# Side-chain preferences of a minibinder against ribosomal protein uS19

The target was the small ribosomal subunit protein uS19, with the sequence: MPRSLKKGPFVDDHLIKKVDTQNEAGTKNVIKTWSRRSMIVPAMLGHTIAVHNGKTHIPVFVTESMVGHKLGEFSPTRTFRGHVKDDRKSKRR

The starting design was a minibinder of 84 residues: PTAEELKEKLADVGDEVADHAKLEPGDDKDDMEDAADILRQFLDAPAEDYEEFYMTFVSYAKRYEVLGPYAGRVREYYLALMAQ

A model of the two together, with the target as the first chain:
């Protein structure tokens, strides 16, 4: 059994609130989220959820086959960053 | 502290979480890396997104006990940032 299911599905309350608001309004505006761990639930069907991958939001149109998967599965993280001298940031410790 | 300093402090916590994730042998590694990326977003994102970053991190910290040690610092910095 997947570890994420031992306490039931995880859906970020902040995210599901946005989805519910749009469902009540009958709108399908793009919903931005950083909650890559949230499970895709039926309430999200037909919405486009822009899921952040560490650099940008990747739009994900939610279909029935996606239900039960995590949003982040459809917005792969960018694992390589260019090697630029990055002295403009404050000190990192 | 300035807003920029607070954003950097949040990103520093993100770097600590990412370093901690390197020591995790299981599935929690990916979740910790996601949490670290959320905290790092404060550096580059518009202020209108800060609440979502914080709420998303809090949701992860409630679910994943390994993130618990970071929650107090994140809350402190976030509240100070939003008081600007």
């Amino acid at each position: 059994m997947p570890r994420s299911l031992k306490k039931g599905p995880f859906v970020d309350d902040h995210l599901i609130k946005k989805v519910d608001t749009q469902n009540e309004a009958g709108t399908k505006n793009v919903i931005k989220t950083w909650s890559r761990r949230s499970m895709i639930v039926p309430a999200m069907l037909g919405h486009t959820i822009a899921v952040h991958n560490g650099k940008t939001h990747i739009p994900v149109f939610v279909t029935e086959s996606m239900v039960g998967h995590k949003l982040g599965e459809f917005s792969p993280t960018r694992t390589f960053r260019g090697h630029v001298k990055d002295d403009r940031k404050s000190k990192r410790r | 502290p300035t807003a920029e300093e607070l954003k950097e402090k949040l990103a520093d916590v993100g770097d600590e979480v990412a370093d901690h994730a390197k020591l995790e042998p299981g599935d929690d590694k990916d979740d910790m890396e996601d949490a670290a990326d959320i905290l790092r977003q404060f550096l580059d994102a518009p202020a209108e997104d800060y609440e979502e970053f914080y709420m998303t991190f809090v949701s992860y910290a409630k679910r994943y006990e390994v993130l618990g040690p970071y929650a107090g610092r994140v809350r402190e910095y976030y509240l100070a940032l939003m008081a600007q």

The site on the target consisted mostly of loops. It combined the aromatic residues Phe10 and Trp34 with His14, His52 and many basic side chains, including Lys7, Lys18, Lys32, Arg36 and Arg37. The binder approached it chiefly through helices 2 and 3. Nothing here rests on measurement, as both the structures and the outcomes were predicted. Each variant was made from, and compared with, the best design up to that point, termed the parent sequence.

## Helix 2 and the target's arginine pair

The substitution D37M, in helix 2, was predicted to be beneficial. Binder Asp37 had only grazed target Arg81, whereas Met37 lay against target Arg36 and Gly54. A flexible, nonpolar side chain can cover both the aliphatic stem of an arginine and the exposed backbone of a glycine, which probably accounted for the gain. Met37 was carried forward.

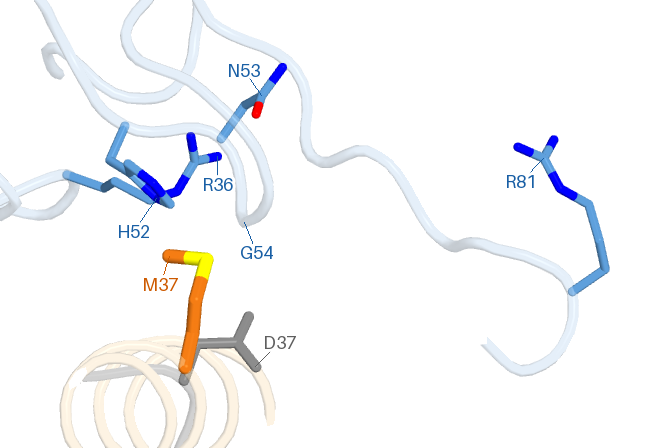
D37M near target Arg36, Gly54 and Arg81, with the old side chain in gray, the new one in orange and target residues in blue. The close-ups each come from a single predicted structure, whose polar contacts are dashed; the text goes by what most predictions agree on, which may be fewer bonds.

One helical turn away, D34T scored far below the parent sequence. Binder Asp34 had rested against target Arg36 and Arg37 and formed salt bridges with both, and with threonine the binder could not be placed reliably. A short, neutral side chain was apparently a poor replacement for a carboxylate beside these positive charges.

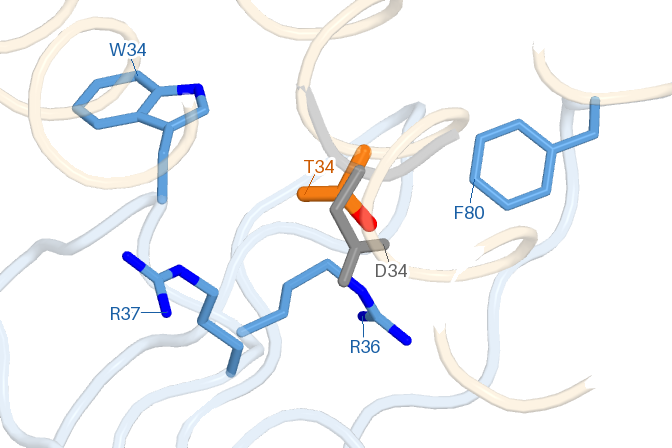
D34T with target Trp34, Arg36, Arg37 and Phe80.

D27E, also in helix 2, was predicted to be neutral. Binder Asp27 had no consistent partner at this stage, while the longer glutamate reached the backbone of target Ser4. The resulting hydrogen bond brought no evident advantage, and Asp27 was retained.

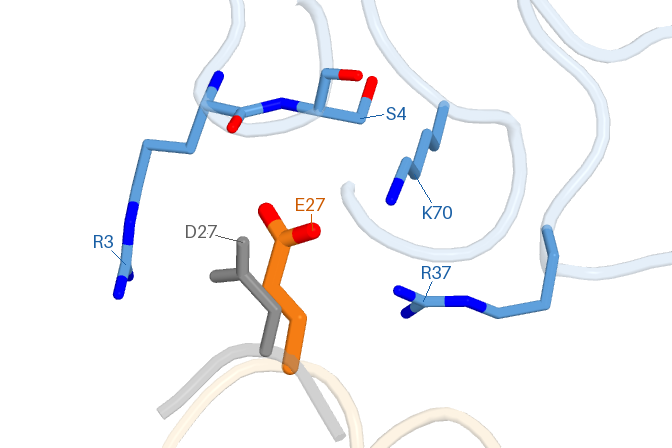
D27E with target Arg3, Ser4, Arg37 and Lys70.

## The surroundings of target Trp34 and Arg37

In helix 3, F53I was superior by the score. Both phenylalanine and isoleucine sat against target Trp34, so the contacts alone did not explain the difference. The smaller, branched side chain may have fitted the indole ring more comfortably. Ile53 entered the parent sequence.

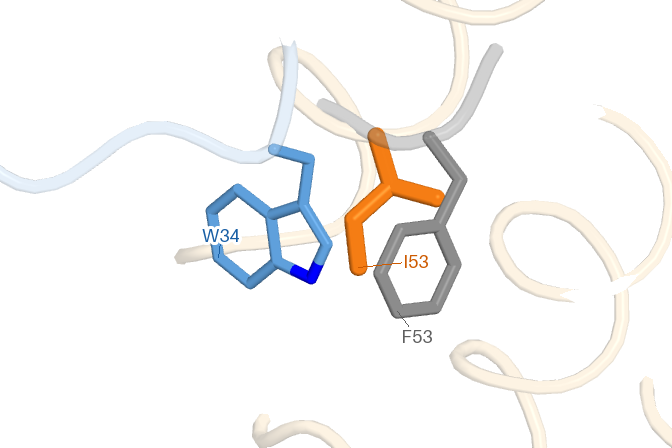
F53I beside target Trp34.

The variant D15L+I38K, which altered helices 1 and 2, was predicted to be strongly deleterious. In the parent sequence, binder Asp15 made no persistent contact and binder Ile38 only brushed target Trp34, yet the variant yielded no dependable model of the complex. Lysine may have been unwelcome near so basic a surface, or either change may have disturbed the binder's fold, but the two effects could not be separated.

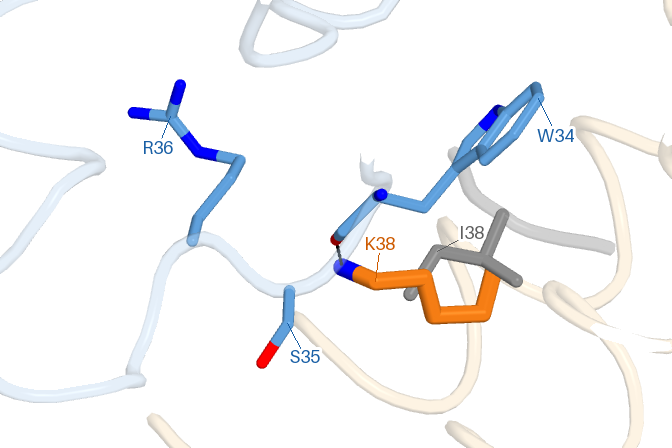
I38K, from D15L+I38K, with target Trp34, Ser35 and Arg36.

Y64Q, in the loop after helix 3, scored about level with the parent sequence. Binder Tyr64 had leaned on target Arg37 and hydrogen-bonded to it. Glutamine bonded to target Lys7 instead, and binder Met55 lost contact with target His14. These changes seemed to balance, and the tyrosine was kept.

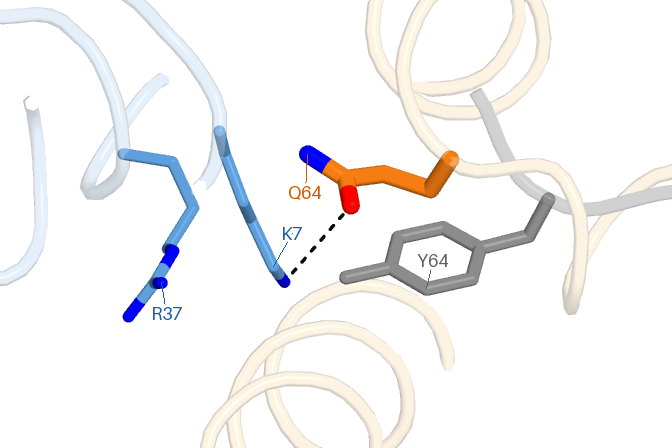
Y64Q with target Lys7 and Arg37.

Back in helix 2, M37H was expected to hurt. Histidine met target Phe80 but gave up the methionine's packing against target Arg36 and Gly54. Since methionine outranked both aspartate and histidine, the position appeared to favor a pliable hydrophobic chain over a polar one.

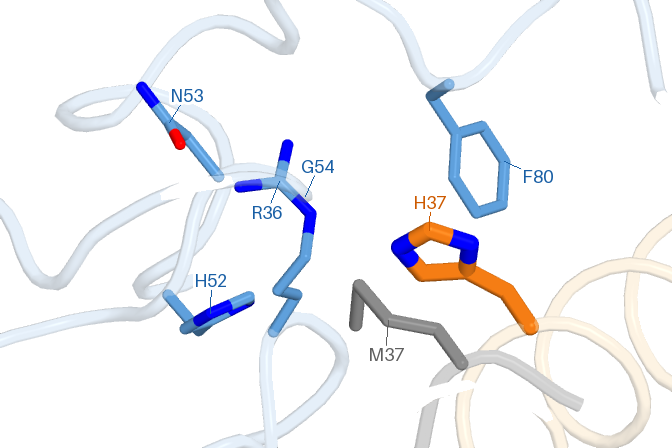
M37H with target Arg36, Gly54 and Phe80.

I53W was inferior by the score. The new tryptophan still touched target Trp34, and binder Gln41 gained contact with target Gly54. However, packing was lost between binder Asp34 and target Arg36, and between binder Glu52 and target His14. The bulky ring probably shifted the helices on the site, in keeping with isoleucine's advantage over phenylalanine.

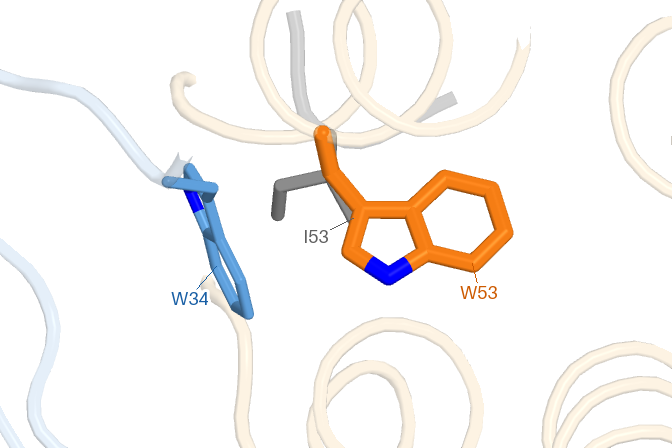
I53W beside target Trp34.

The loop substitution Y64E was expected neither to help nor to hurt, and was not adopted. Glutamate abandoned the tyrosine's interactions with target Arg37 and made only glancing contact with target Lys7. Together with Y64Q, this suggested that the loop position contributed little, even when it offered a charge complementary to the target.

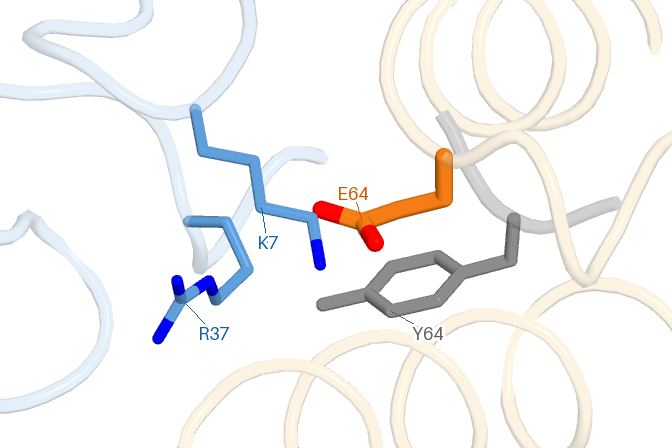
Y64E with target Lys7 and Arg37.

D34L was predicted to be highly deleterious. It removed the salt bridge and packing between binder Asp34 and target Arg36, and no credible binding arrangement emerged. A hydrophobic side chain thus fared as poorly as threonine had, pointing to a need for the negative charge.

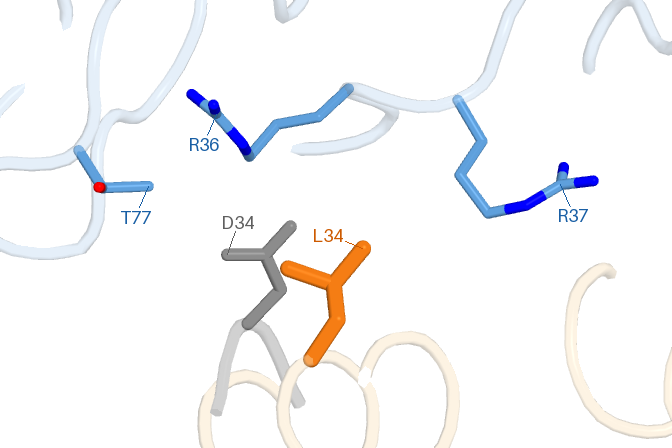
D34L with target Arg36, Arg37 and Thr77.

T56K, in the middle of helix 3, scored far below the parent sequence. Binder Thr56 had nestled against target Trp34 and Ser35 while hydrogen-bonding to target His14. With lysine the binder's position became uncertain, plausibly because a long cationic chain could not fit this close approach to a basic target.

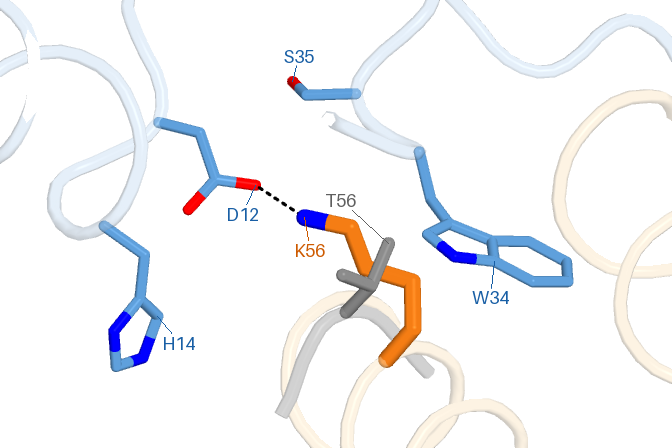
T56K with target Asp12, His14, Trp34 and Ser35.

## The face formed by target Trp34, His14 and Phe10

Q41S+E52D, spanning helices 2 and 3, scored above the parent sequence. Binder Gln41 had contacted target Trp34 and His52, with a hydrogen bond to the latter, whereas Ser41 hydrogen-bonded to Trp34. Binder Asp52 preserved the glutamate's packing and its salt bridge to target Lys18, and added a hydrogen bond to target His14.

Elsewhere, binder Asp34 regained a salt bridge to target Arg37, and binder Met37 and Ser59 gained packing with target Thr77 and Asp12, respectively. Binder Asp34 no longer packed against target Arg36, and binder Thr56 lost its bond to target His14. The shorter side chains may have let the helices settle more favorably, although neither could be credited alone. Both were carried forward.

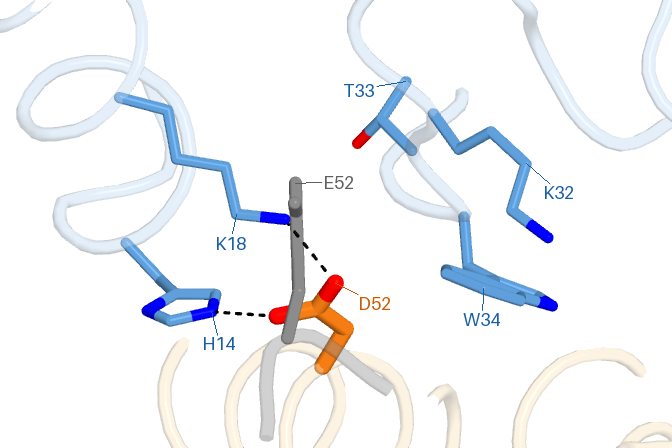
E52D, from Q41S+E52D, with target His14, Lys18 and Trp34.

Near the beginning of helix 3, D49P was predicted to be deleterious. Proline maintained the aspartate's contact with target Trp34 but could not replace its salt bridge to target Lys32. Binder Ser59 also lost its packing with target Asp12, and binder Arg63 lost a hydrogen bond to the backbone of target Lys7. The missing charge was a likely cause, though proline's rigidity may have contributed.

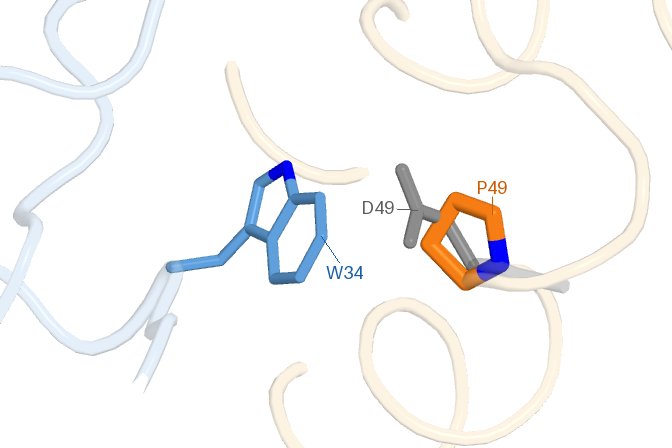
D49P beside target Trp34, with the old binder superimposed on the new pose.

D49V+S59H, both in helix 3, was greatly inferior by the score. Like proline, valine stayed against target Trp34 while forfeiting the bridge to target Lys32. Binder His59 kept the serine's interactions with target Phe10 and Asp12 and extended to target Asp13. Crowding by the imidazole may have compounded the loss of charge, but neither substitution was tested alone.

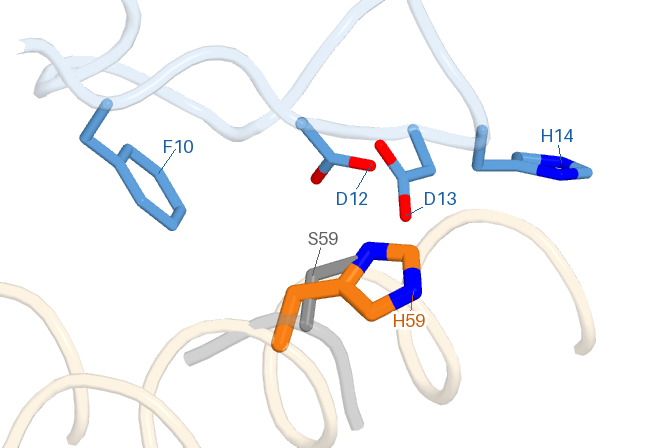
S59H, from D49V+S59H, with target Phe10, Asp12, Asp13 and His14.

T56S was expected to hurt. Serine, which lacks threonine's methyl group, still touched target Trp34 but no longer reached target Ser35. The bridge from binder Asp34 to target Arg37 disappeared, as did the bond from binder Arg63 to the backbone of target Lys7. With lysine apparently too large and serine too small, threonine seemed well matched to the space.

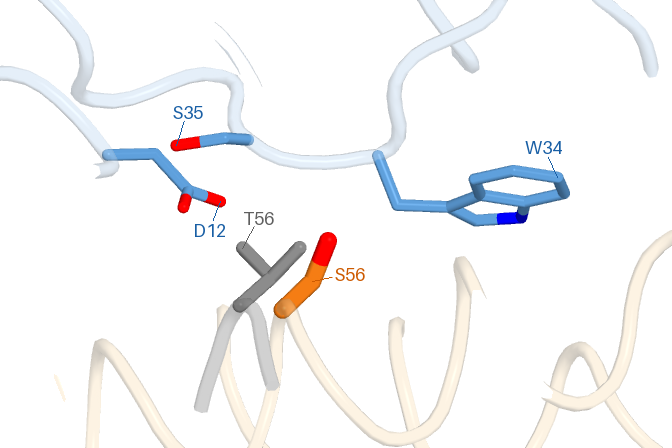
T56S with target Asp12, Trp34 and Ser35.

At the adjacent position, M55H was predicted to be neutral. Histidine rested on target His14 as methionine had, suggesting that this contact tolerated quite different chemistry. Met55 remained in the parent sequence.

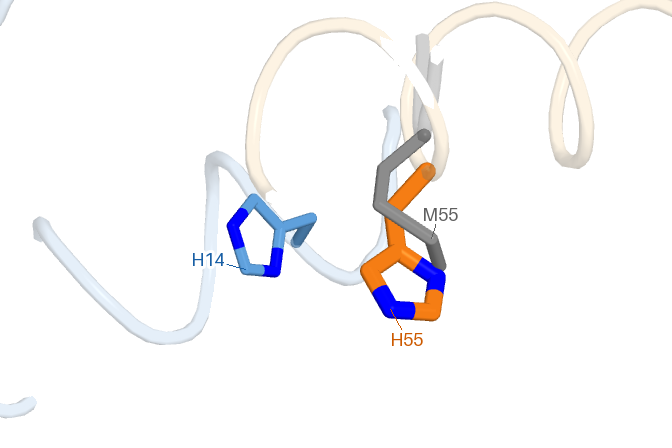
M55H beside target His14.

## Contacts around target Arg37 and Lys7

D31A, in helix 2, scored far above the parent sequence and was adopted. Binder Asp31 had formed a salt bridge with target Arg37, which alanine scarcely reached. That arginine now paired with binder Asp27 and gave up its bridge to binder Asp34, while binder Asp52 lost its packing with target His14. These contacts did not readily explain so large a gain. Alanine may have stabilized the helix and eased repulsion among closely spaced aspartates, while Asp27 kept the arginine's charge satisfied.

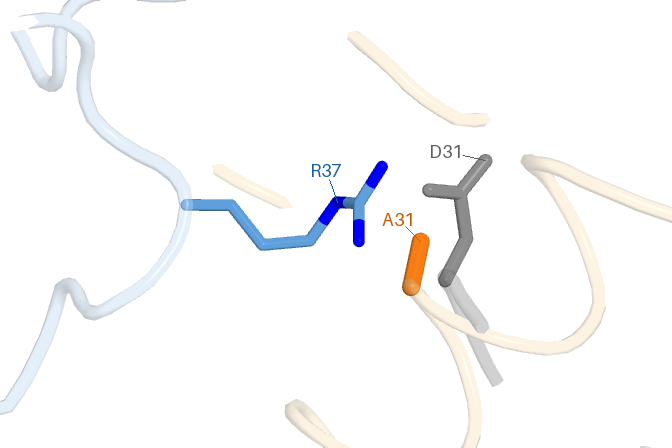
D31A beside target Arg37.

R63V, at the end of helix 3, was inferior by the score. Binder Arg63 had stretched along target Lys7 and Phe10 and hydrogen-bonded to the backbone of target Gly8. Valine retained only the Phe10 contact. The arginine's reach and hydrogen bonding therefore seemed valuable despite the target's own positive charge.

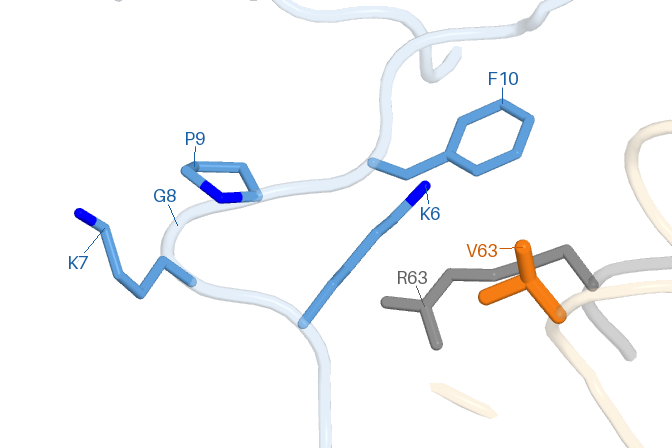
R63V with target Lys7, Gly8 and Phe10.

## The interface as a whole

The best design carried D31A+D37M+Q41S+E52D+F53I, scored far above the starting design and had a confidently predicted interface. Its sequence was: PTAEELKEKLADVGDEVADHAKLEPGDDKDAMEDAAMILRSFLDAPAEDYEDIYMTFVSYAKRYEVLGPYAGRVREYYLALMAQ

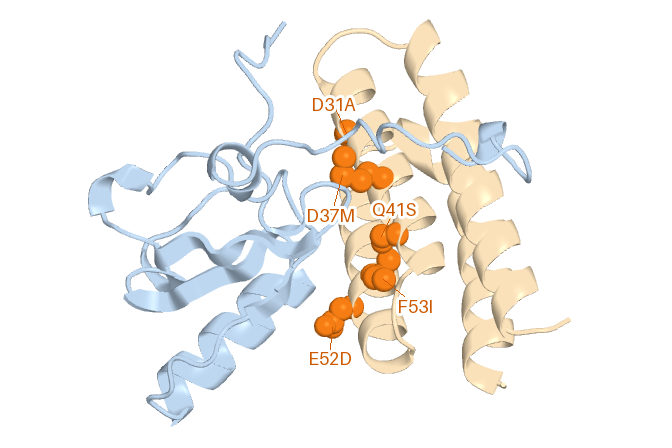
The final complex, with the target in pale blue, the binder in pale orange and the side chains that differ from the start as orange spheres.

The predictions favored compact binder side chains around target Trp34 and His14: isoleucine at position 53, threonine at 56, and serine at 41 together with aspartate at 52. They favored longer chains where the binder reached toward target loops, namely a hydrophobic methionine at 37 and a hydrogen-bonding arginine at 63. Binder Tyr60 bonded to the backbone of target Arg36 and Arg37, and binder Glu8 and Asp12 paired with arginines near the target's C-terminus, but these positions were not varied. Binder positions 55 and 64 tolerated the replacements tried.

The placement of negative charge appeared to matter more than its amount. Aspartate was favored at binder position 49, opposite target Lys32, and strongly at 34, even though that residue's salt bridges were absent from the final model. At 31, alanine was much preferred, with binder Asp27 partnering target Arg37. The predictions argued against removing Asp34 or Asp49, placing an aromatic ring at 53, exchanging Thr56 for lysine or serine, putting a polar residue at 37, shortening Arg63, or introducing the pairs D15L+I38K and D49V+S59H.